The target is ribonuclease VapC from Verrucomicrobiota.

Target sequence: MIYLPDTNAFSVYLAGRSPALAKRMTEAVAAGEVRLSFMVLAELQFGAEKARRELGHTRFVKKVESLRDLLDVESLGEAVAPVYARVRCQLEGAGIKIGDRDTLIAAHALALGAVLVTRNVREFSRVEGLVVENWQTD

Starting minibinder sequence: MEEIVELILKILFFIADEENEREEARLELRKAGFDIDELKKIVKKYLVRFFKDLNIEFSDETYDKFAKAIIKKVIKKLKKQ

Structure prediction before any mutation:
């Protein structure tokens, strides 16, 4: 099974704020089952760069670099585009709004056949065909 | 040689962020050199120590898999160089 954690899941993992998430994520990483979406990496790098500029330390920059070295990074390849269009049309036709970045991460997970790991289960469960798990159970 | 050691340390100490243990680990990894089995044993030892300090339990098989995954990633990155 392939897992695609969202930005929040990785941020919590890097901060060490959830033992349940740390345990589950580490087991999945050890099994080679975790992928890092390029757009999630970009968001993590943005957060780390912001911390460097505002707080004057590079600790989060280094953590994001280590995460990138540990995991397989998944680009958004051409196959994601038609999936994004389908998901967006489905949500708009149902009058559902989950945000453009969330729509794209959902489409990325669908295109990879991956389980989306997020605490926003209610929001993402409305995406047809998407399997969602919340690993922050503590 | 130093590239292997520093890349292992970068990945390994992402988990625990223990700087005083980083220097201890560096010396052990240098002593192992290019012995992949010995590098894996050292990585596993530090993984067990780090998660024990966090009160998180894993099976021995999970620690073996994680240590192997780390070493495999390090080797792959060095081949790209």
């Amino acid at each position: 099974m392939i897992y695609l954690p969202d930005t929040n899941a990785f941020s919590v993992y890097l901060a060490g704020r959830s033992p349940a998430l740390a345990k589950r994520m580490t087991e999945a990483v050890a099994a080679g089952e975790v992928r890092l979406s390029f757009m999630v990496l970009a968001e993590l790098q943005f957060g780390a760069e912001k911390a460097r500029r505002e707080l004057g330390h590079t600790r989060f920059v280094k953590k994001v670099e280590s995460l990138r070295d540990l995991l397989d990074v998944e680009s958004l390849g051409e196959a994601v585009a038609p999936v994004y269009a389908r998901v967006r049309c489905q949500l708009e036709g149902a009058g559902i709004k989950i945000g453009d970045r969330d729509t794209l991460i959902a489409a990325h997970a669908l295109a990879l056949g991956a389980v989306l790991v997020t605490r926003n289960v209610r929001e993402f469960s409305r995406v047809e065909g998407l399997v969602v798990e919340n690993w922050q159970t503590d | 040689m130093e590239e292997i050691v520093e890349l292992i340390l970068k990945i390994l100490f992402f988990i625990a962020d223990e700087e005083n243990e980083r220097e201890e680990a560096r010396l052990e990894l240098r002593k192992a050199g290019f012995d992949i089995d010995e590098l894996k044993k050292i990585v596993k030892k530090y993984l067990v120590r780090f998660f024990k300090d966090l009160n998180i339990e894993f099976s021995d098989e999970t620690y073996d898999k994680f240590a192997k995954a780390i070493i495999k990633k390090v080797i792959k990155k060095l081949k790209k160089q």

All structures and binding effects here are computed predictions, not experimental measurements.

## Ile56 to Arg

The binder's Ile56 sits in a loop and rests against the target's Lys23. How is binding affected by changing it to Arg?

Negatively, the prediction says, so Ile56 stays. The variant cannot be placed on the target with confidence. A plausible reason is that Ile suits the hydrocarbon stem of Lys23, whereas Arg brings a positive charge close to another.

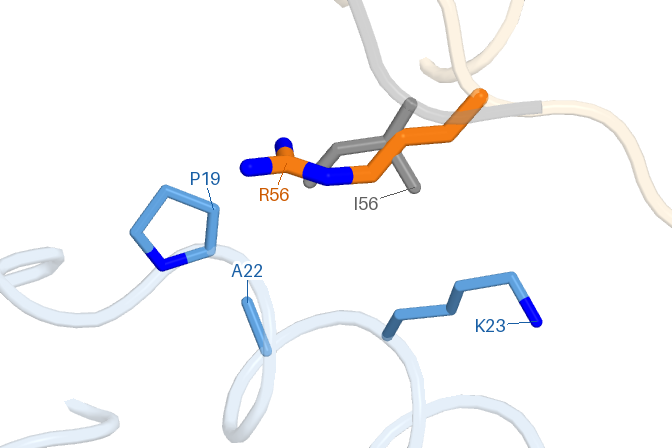
Ile56 to Arg, with the old side chain in gray, the new one in orange, and target residues Pro19, Ala22 and Lys23 in blue. The close-ups each come from a single predicted structure, whose polar contacts are dashed; some don't hold up in repeat predictions, and the text doesn't count them.

## Ile11 to Asn and Ile70 to Leu

Ile11, in the binder's first helix, lies against target Asp69 and Leu70, while Ile70, in its fourth helix, only grazes that leucine. True or false: Ile11 to Asn together with Ile70 to Leu changes binding very little?

False; predicted binding deteriorates, and both substitutions are dropped. No reliable bound arrangement emerges. Polar Asn may be a poor cover for target Leu70, though neither change is tested alone.

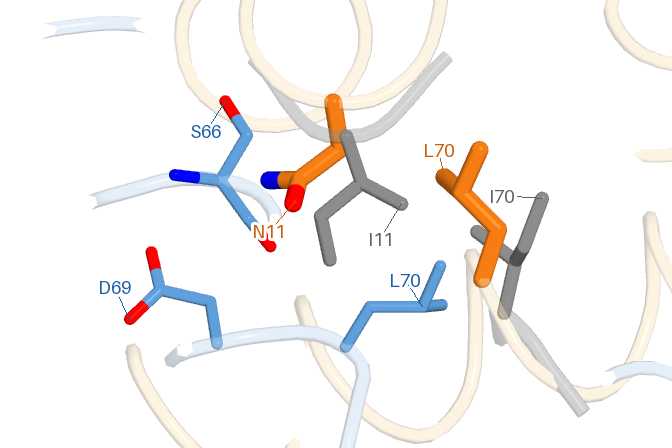
Ile11 to Asn and Ile70 to Leu, with target Ser66, Asp69 and Leu70.

## Lys73 to Glu

From the binder's fourth helix, Lys73 touches target Leu70 and Leu71 and forms a salt bridge with Asp72. Is binding gained or reduced with Lys73 to Glu?

Reduced, according to the model, which finds no convincing way to seat this variant. Reversing the charge probably turns attraction to Asp72 into repulsion. The starting sequence remains the best design so far.

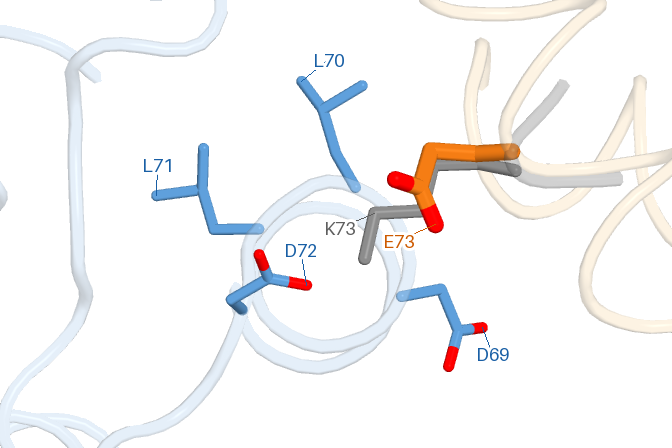
Lys73 to Glu, with target Asp69, Leu70, Leu71 and Asp72.

## Ala69 to Arg

Ala69, also in the binder's fourth helix, hardly reaches target Ala30. Can you tell whether changing it to Arg damages the interface?

It likely does not: predicted binding improves, and Arg69 is carried forward. The new side chain lies against target Val29, hydrogen bonds to the backbone of Val29 and Leu70, and forms a salt bridge with Asp72. Its length seems to bring hydrogen bond donors and a positive charge to partners beyond the reach of Ala.

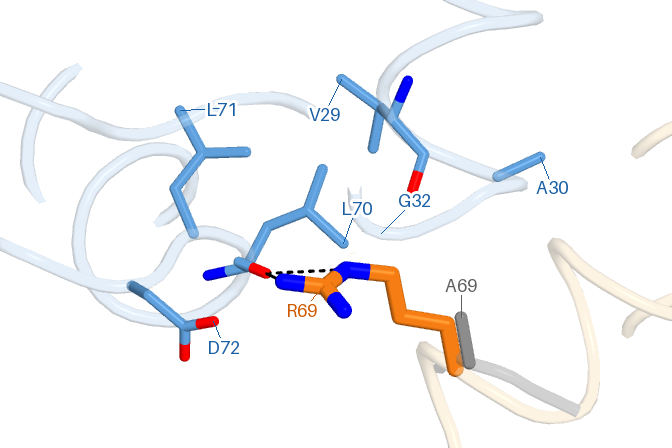
Ala69 to Arg, with target Val29, Ala30, Leu70 and Asp72.

## Phe66 to Leu

Phe66, in the binder's fourth helix, nestles among target Thr26, Val29, Ala30 and Leu70. True or false: compared with the best design so far, Phe66 to Leu makes little difference?

True; modelled binding is about the same, and Phe66 stays. Leu reaches only Ala30, and binder Lys10 stops leaning on target Ser66. The contacts alone do not explain why these losses cost so little.

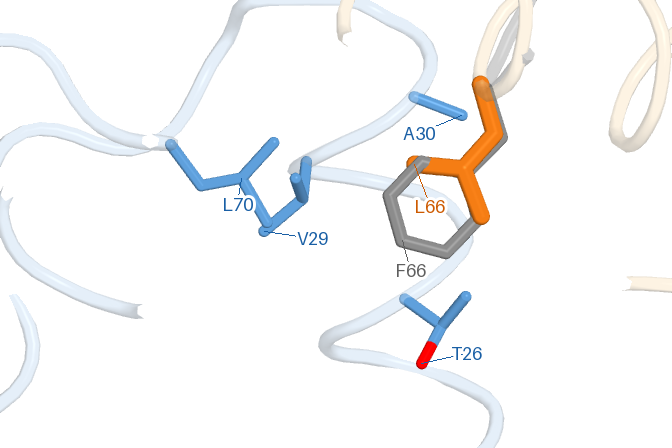
Phe66 to Leu, with target Thr26, Val29, Ala30 and Leu70.

## Glu57 to Arg

The binder's loop residue Glu57 makes a backbone hydrogen bond with target Lys23. Is binding gained or reduced with Glu57 to Arg?

Neither; it is essentially unchanged in the prediction, so Glu57 is retained. The hydrogen bond persists, and elsewhere binder Asp17 comes to rest against target Arg59. A bond made through the main chain probably depends little on the side chain's charge.

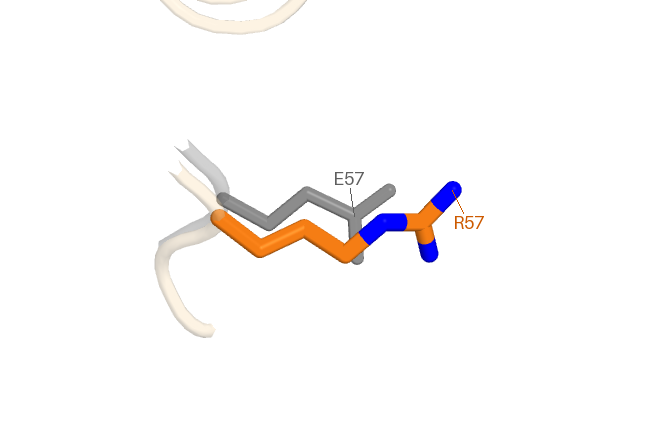
Glu57 to Arg, with no target residue near enough to be drawn.

## Phe14 to Gln and Lys77 to Met

Phe14, in the binder's first helix, contacts target Tyr13, Leu14, Ser66 and Leu70. Lys77, in the fourth, lies against target Asp69 and forms a salt bridge with it, close to the like-charged Arg68. Would you say that Phe14 to Gln with Lys77 to Met damages the interface?

Yes, predicted binding suffers badly, and neither is kept. Gln14 touches only target Lys62, while Met77 still meets Asp69 but cannot pair with its charge. Binder Lys10 also loses its packing on target Glu65 and Ser66 and its salt bridge to Glu65. Uncovering a hydrophobic patch and removing charge pairs could both contribute.

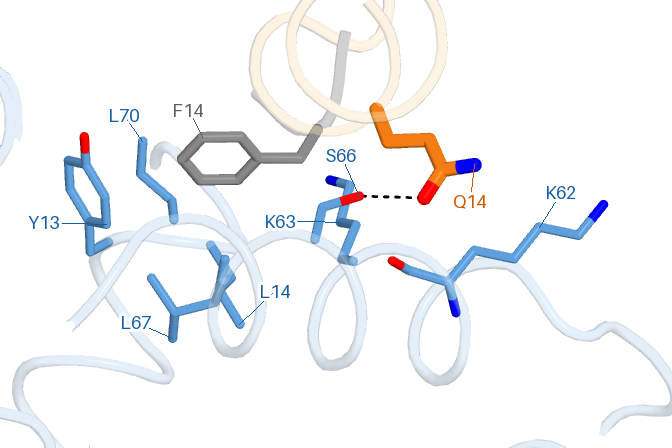
Phe14 to Gln, with target Tyr13, Leu14, Lys62, Ser66 and Leu70.

## Lys73 to Leu

In the best design so far, binder Lys73 touches target Leu70 and pairs with Asp72. How is binding affected by Lys73 to Leu?

Negatively, in the model, so Lys73 stays. Leu preserves the Leu70 contact but gives up the salt bridge. Since Glu also fares worse here, the positive charge appears to be what matters.

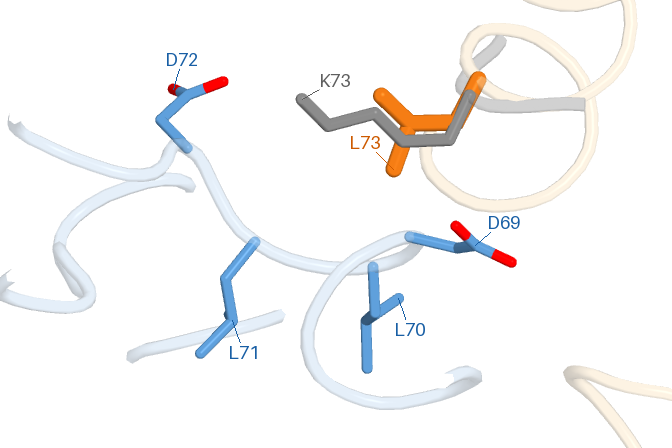
Lys73 to Leu, with target Asp69, Leu70, Leu71 and Asp72.

## Phe66 to Ile

The binder's Phe66 still covers target Thr26, Val29, Ala30 and Leu70. True or false: changing it to Ile leaves binding much as it is?

False; computed binding deteriorates, and the variant is set aside. Ile reaches Thr26 and Ala30 only. Binder Arg69 loses its hydrogen bond to target Val29, although binder Ile56 picks up target Pro19. Because Leu is tolerated, the missing ring is unlikely to be the whole cause. Ile branches next to the backbone and may fit this helical site less well.

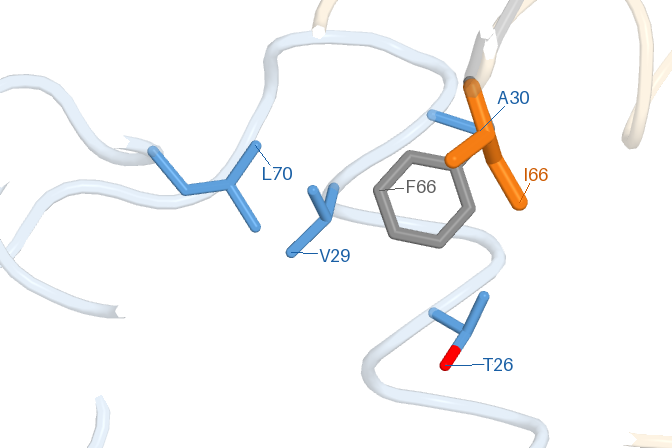
Phe66 to Ile, with target Thr26, Val29, Ala30 and Leu70.

## Phe58 to Trp

Phe58, in a binder loop, lies across target Lys23, Thr26 and Glu27. Is binding gained or reduced with Phe58 to Trp?

Greatly reduced, by prediction, so Phe58 remains. There is no trustworthy bound structure to inspect, but the larger ring system of Trp may be too bulky for the space against this target helix.

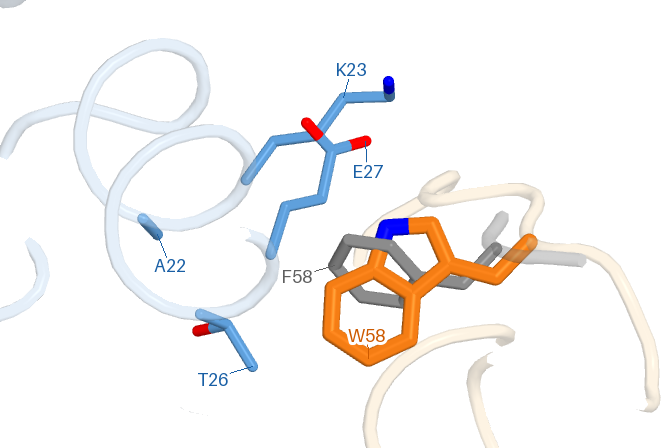
Phe58 to Trp, with target Ala22, Lys23, Thr26 and Glu27.

## Ile15 to Met and Asp17 to Asn

Ile15, in the binder's first helix, touches target Tyr13, and Asp17, in the following loop, forms a salt bridge with target Arg59. Can you tell whether Ile15 to Met with Asp17 to Asn harms the interface?

Binding is expected to hold, but without a gain neither is adopted. Met15 still meets Tyr13, Asn17 merely brushes Arg59, and binder Lys10 loses its salt bridge to target Glu65. These charge pairs may add little, unless the substitutions offset each other.

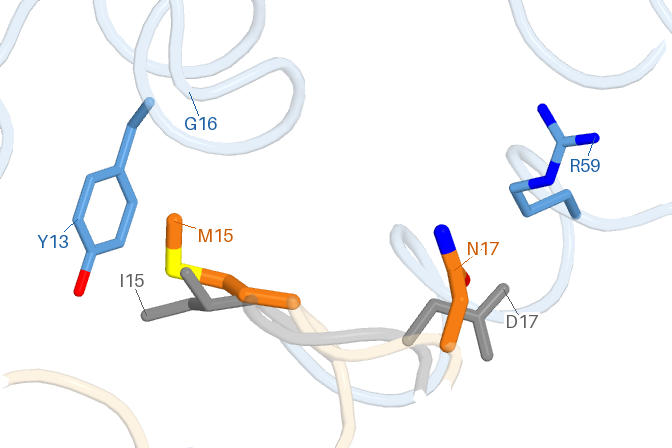
Ile15 to Met and Asp17 to Asn, with target Tyr13, Gly16 and Arg59.

## Phe51 to Val

Phe51 extends from the binder's third helix to target Thr26. How does binding respond to Phe51 to Val?

It weakens in the prediction, and Phe51 is kept. Val makes no lasting contact with the target, probably because it is too short to span the gap.

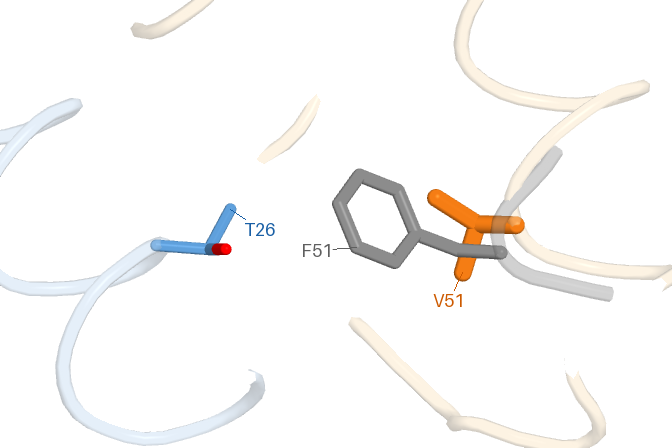
Phe51 to Val, with target Thr26.

## Glu57 to Asp

Binder Glu57 meets target Lys23 through a backbone hydrogen bond. True or false: shortening this loop residue to Asp changes binding very little?

True, the model suggests, and Glu57 stays. The hydrogen bond survives, though binder Lys10 no longer presses on target Ser66. With both Arg and Asp tolerated, this position seems to contribute mainly through its backbone.

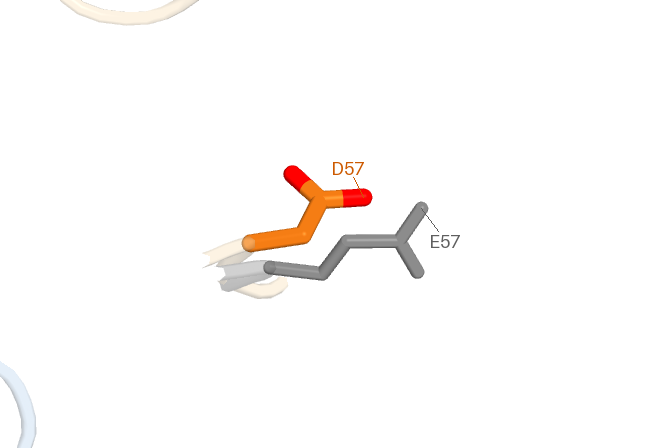
Glu57 to Asp, with no target residue close enough to appear.

## Lys10 to Gln and Phe14 to Ile

In the binder's first helix, Lys10 lies against target Glu65 and Ser66, with a backbone hydrogen bond to Ser66, salt bridges to Glu65 and Asp69, and the positive Arg68 nearby. Binder Phe14 covers target Tyr13, Leu14, Ser66 and Leu70. Is binding gained or reduced with Lys10 to Gln plus Phe14 to Ile?

Gained, as modelled, and both join Arg69 in the best design so far. Gln10 keeps only the backbone bond, while Ile14 sits against target Leu14, Ser66 and Leu67. Elsewhere, binder Ile11 shifts from target Asp69 to Ser66, binder Ile56 and Lys73 pick up target Pro19 and Asp69 respectively, and binder Arg69 loses its bond to target Val29.

Unlike the earlier Gln, Ile keeps position 14 hydrophobic, which should suit the target's leucines. A neutral residue 10 may also ease repulsion from Arg68. Neither substitution can be credited alone.

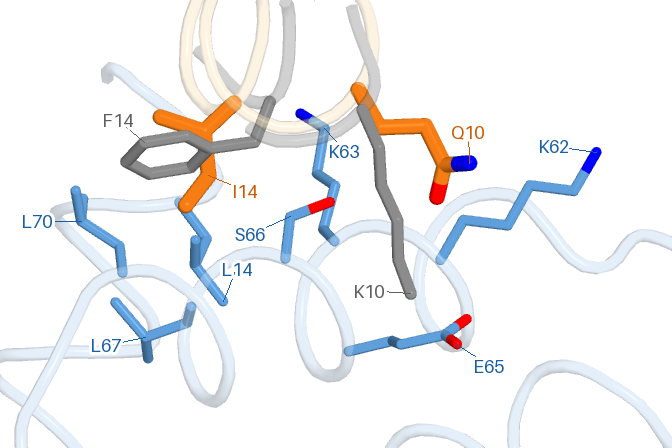
Lys10 to Gln and Phe14 to Ile, with target Leu14, Glu65, Ser66, Leu67 and Leu70.

## Ile15 to Tyr

Ile15, in the binder's first helix, touches only target Tyr13. Would you expect Ile15 to Tyr to damage the interface?

No, predicted binding benefits greatly, and Tyr15 is carried forward. It lies against target Tyr13 and Leu70 and hydrogen bonds to Tyr13. Binder Gln10 gains a hydrogen bond to target Asp69, and binder Ile11 moves its packing back to Asp69 while forming a backbone bond with Ser66. Binder Arg69 gives up its packing on target Val29 and its bond to Leu70.

Tyr probably helps by combining a broad ring with a hydroxyl group, features that Ile and Met both lack.

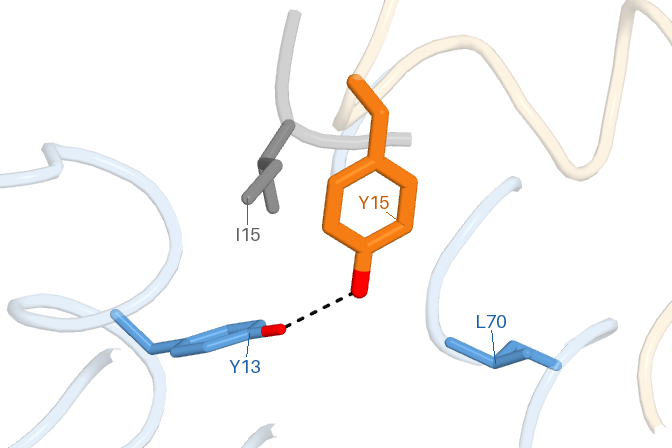
Ile15 to Tyr, with the old binder laid onto the new pose beside target Tyr13 and Leu70.

## Phe13 to Tyr

Phe13, in the binder's first helix, rests along target Arg59, Lys62 and Lys63. How is binding affected by Phe13 to Tyr?

Hardly at all in the prediction, so Phe13 stays. Tyr touches the same residues. Either ring presumably suits their long hydrocarbon stems, and the added hydroxyl finds no evident partner.

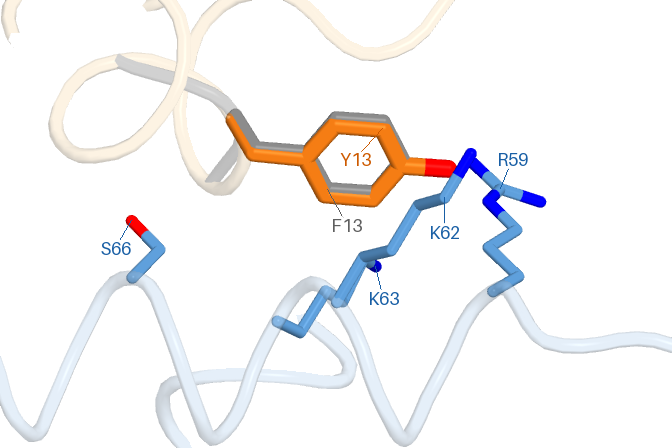
Phe13 to Tyr, with target Arg59, Lys62, Lys63 and Ser66.

## Arg69 to Val

Arg69, in the binder's fourth helix, now hydrogen bonds to the backbone of target Val29 and touches Gly32. True or false: Arg69 to Val has little effect?

False; modelled binding deteriorates, and Arg69 is retained. Val contacts only target Ala30. In the binder's first helix, Gln10 and Ile11 lose their bonds to target Asp69 and Ser66 respectively, and Phe13 leaves target Arg59. Like Ala, Val has no side-chain donor to offer the target's backbone, which may be why both trail Arg.

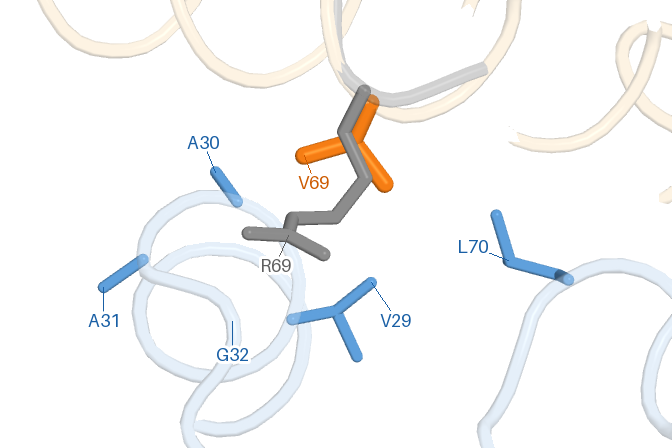
Arg69 to Val, with target Val29, Ala30 and Gly32.

## Ile8 to Val

Ile8, in the binder's first helix, has no consistent contact with the target. Is binding gained or reduced when it is trimmed to Val?

Sharply reduced, the model predicts, so Ile8 stays. Val8 does not engage the target either, yet binder Gln10 loses its bond to target Asp69, and binder Ile11 loses hold of Ser66 and Asp69. Binder Thr62 gains contact with target Glu27, and binder Arg69 with target Val29 and Leu70. Direct contacts at position 8 cannot explain the loss; Ile8 may support the internal packing that positions the first helix.

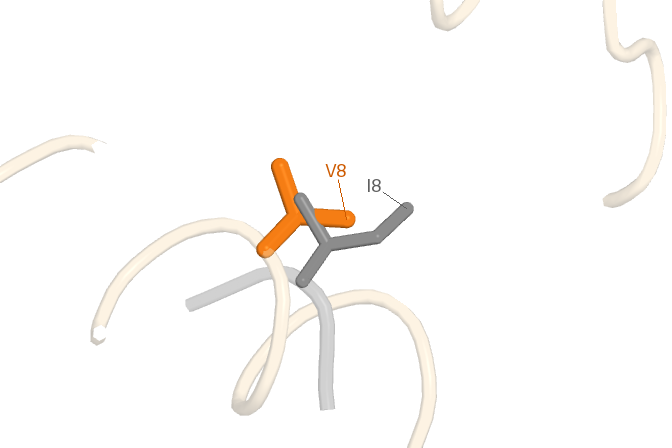
Ile8 to Val, with no target residue near enough to be shown.

## What the predictions favor

The best design overall carries Lys10 to Gln, Phe14 to Ile, Ile15 to Tyr and Ala69 to Arg, and its predicted binding is far better than that of the starting design.

Final sequence: MEEIVELILQILFIYADEENEREEARLELRKAGFDIDELKKIVKKYLVRFFKDLNIEFSDETYDKFAKRIIKKVIKKLKKQ

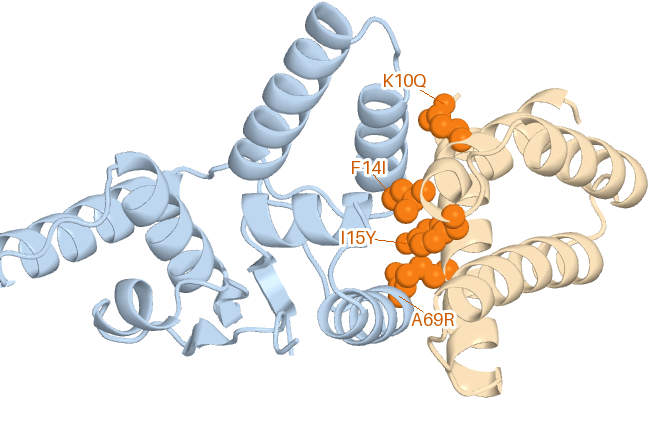
The whole final complex, with the target in pale blue, the binder in pale orange, and side chains that differ from the start as orange spheres.

On the binder's first helix, the predictions favor hydrophobic cover for target Tyr13, Leu14, Leu67 and Leu70, supplied by Ile11, Ile14 and Tyr15, which also hydrogen bonds to Tyr13. Neutral Gln10, tested only alongside Ile14, bonds to target Ser66 and Asp69. Binder position 13 accepts Phe or Tyr.

Facing the target's stretch from Lys23 to Ala30, the models favor Phe51, Ile56 and Phe58 on the binder, with Phe or Leu at 66, while position 57 tolerates either charge. The fourth helix does best with long, positive side chains: Arg69 for the backbone of target Val29, Lys73 for target Asp72 and, less certainly, Lys77 for target Asp69.

The predictions argue against Arg at binder position 56, Trp at 58, Ile at 66, a short side chain at 51 or 69, and loss of the positive charge at 73. Polar residues at 11 and 14 also look unfavorable, though each appears only with another substitution. Finally, the models favor keeping Ile8, where even a small trim outside the contact surface carries a large predicted cost.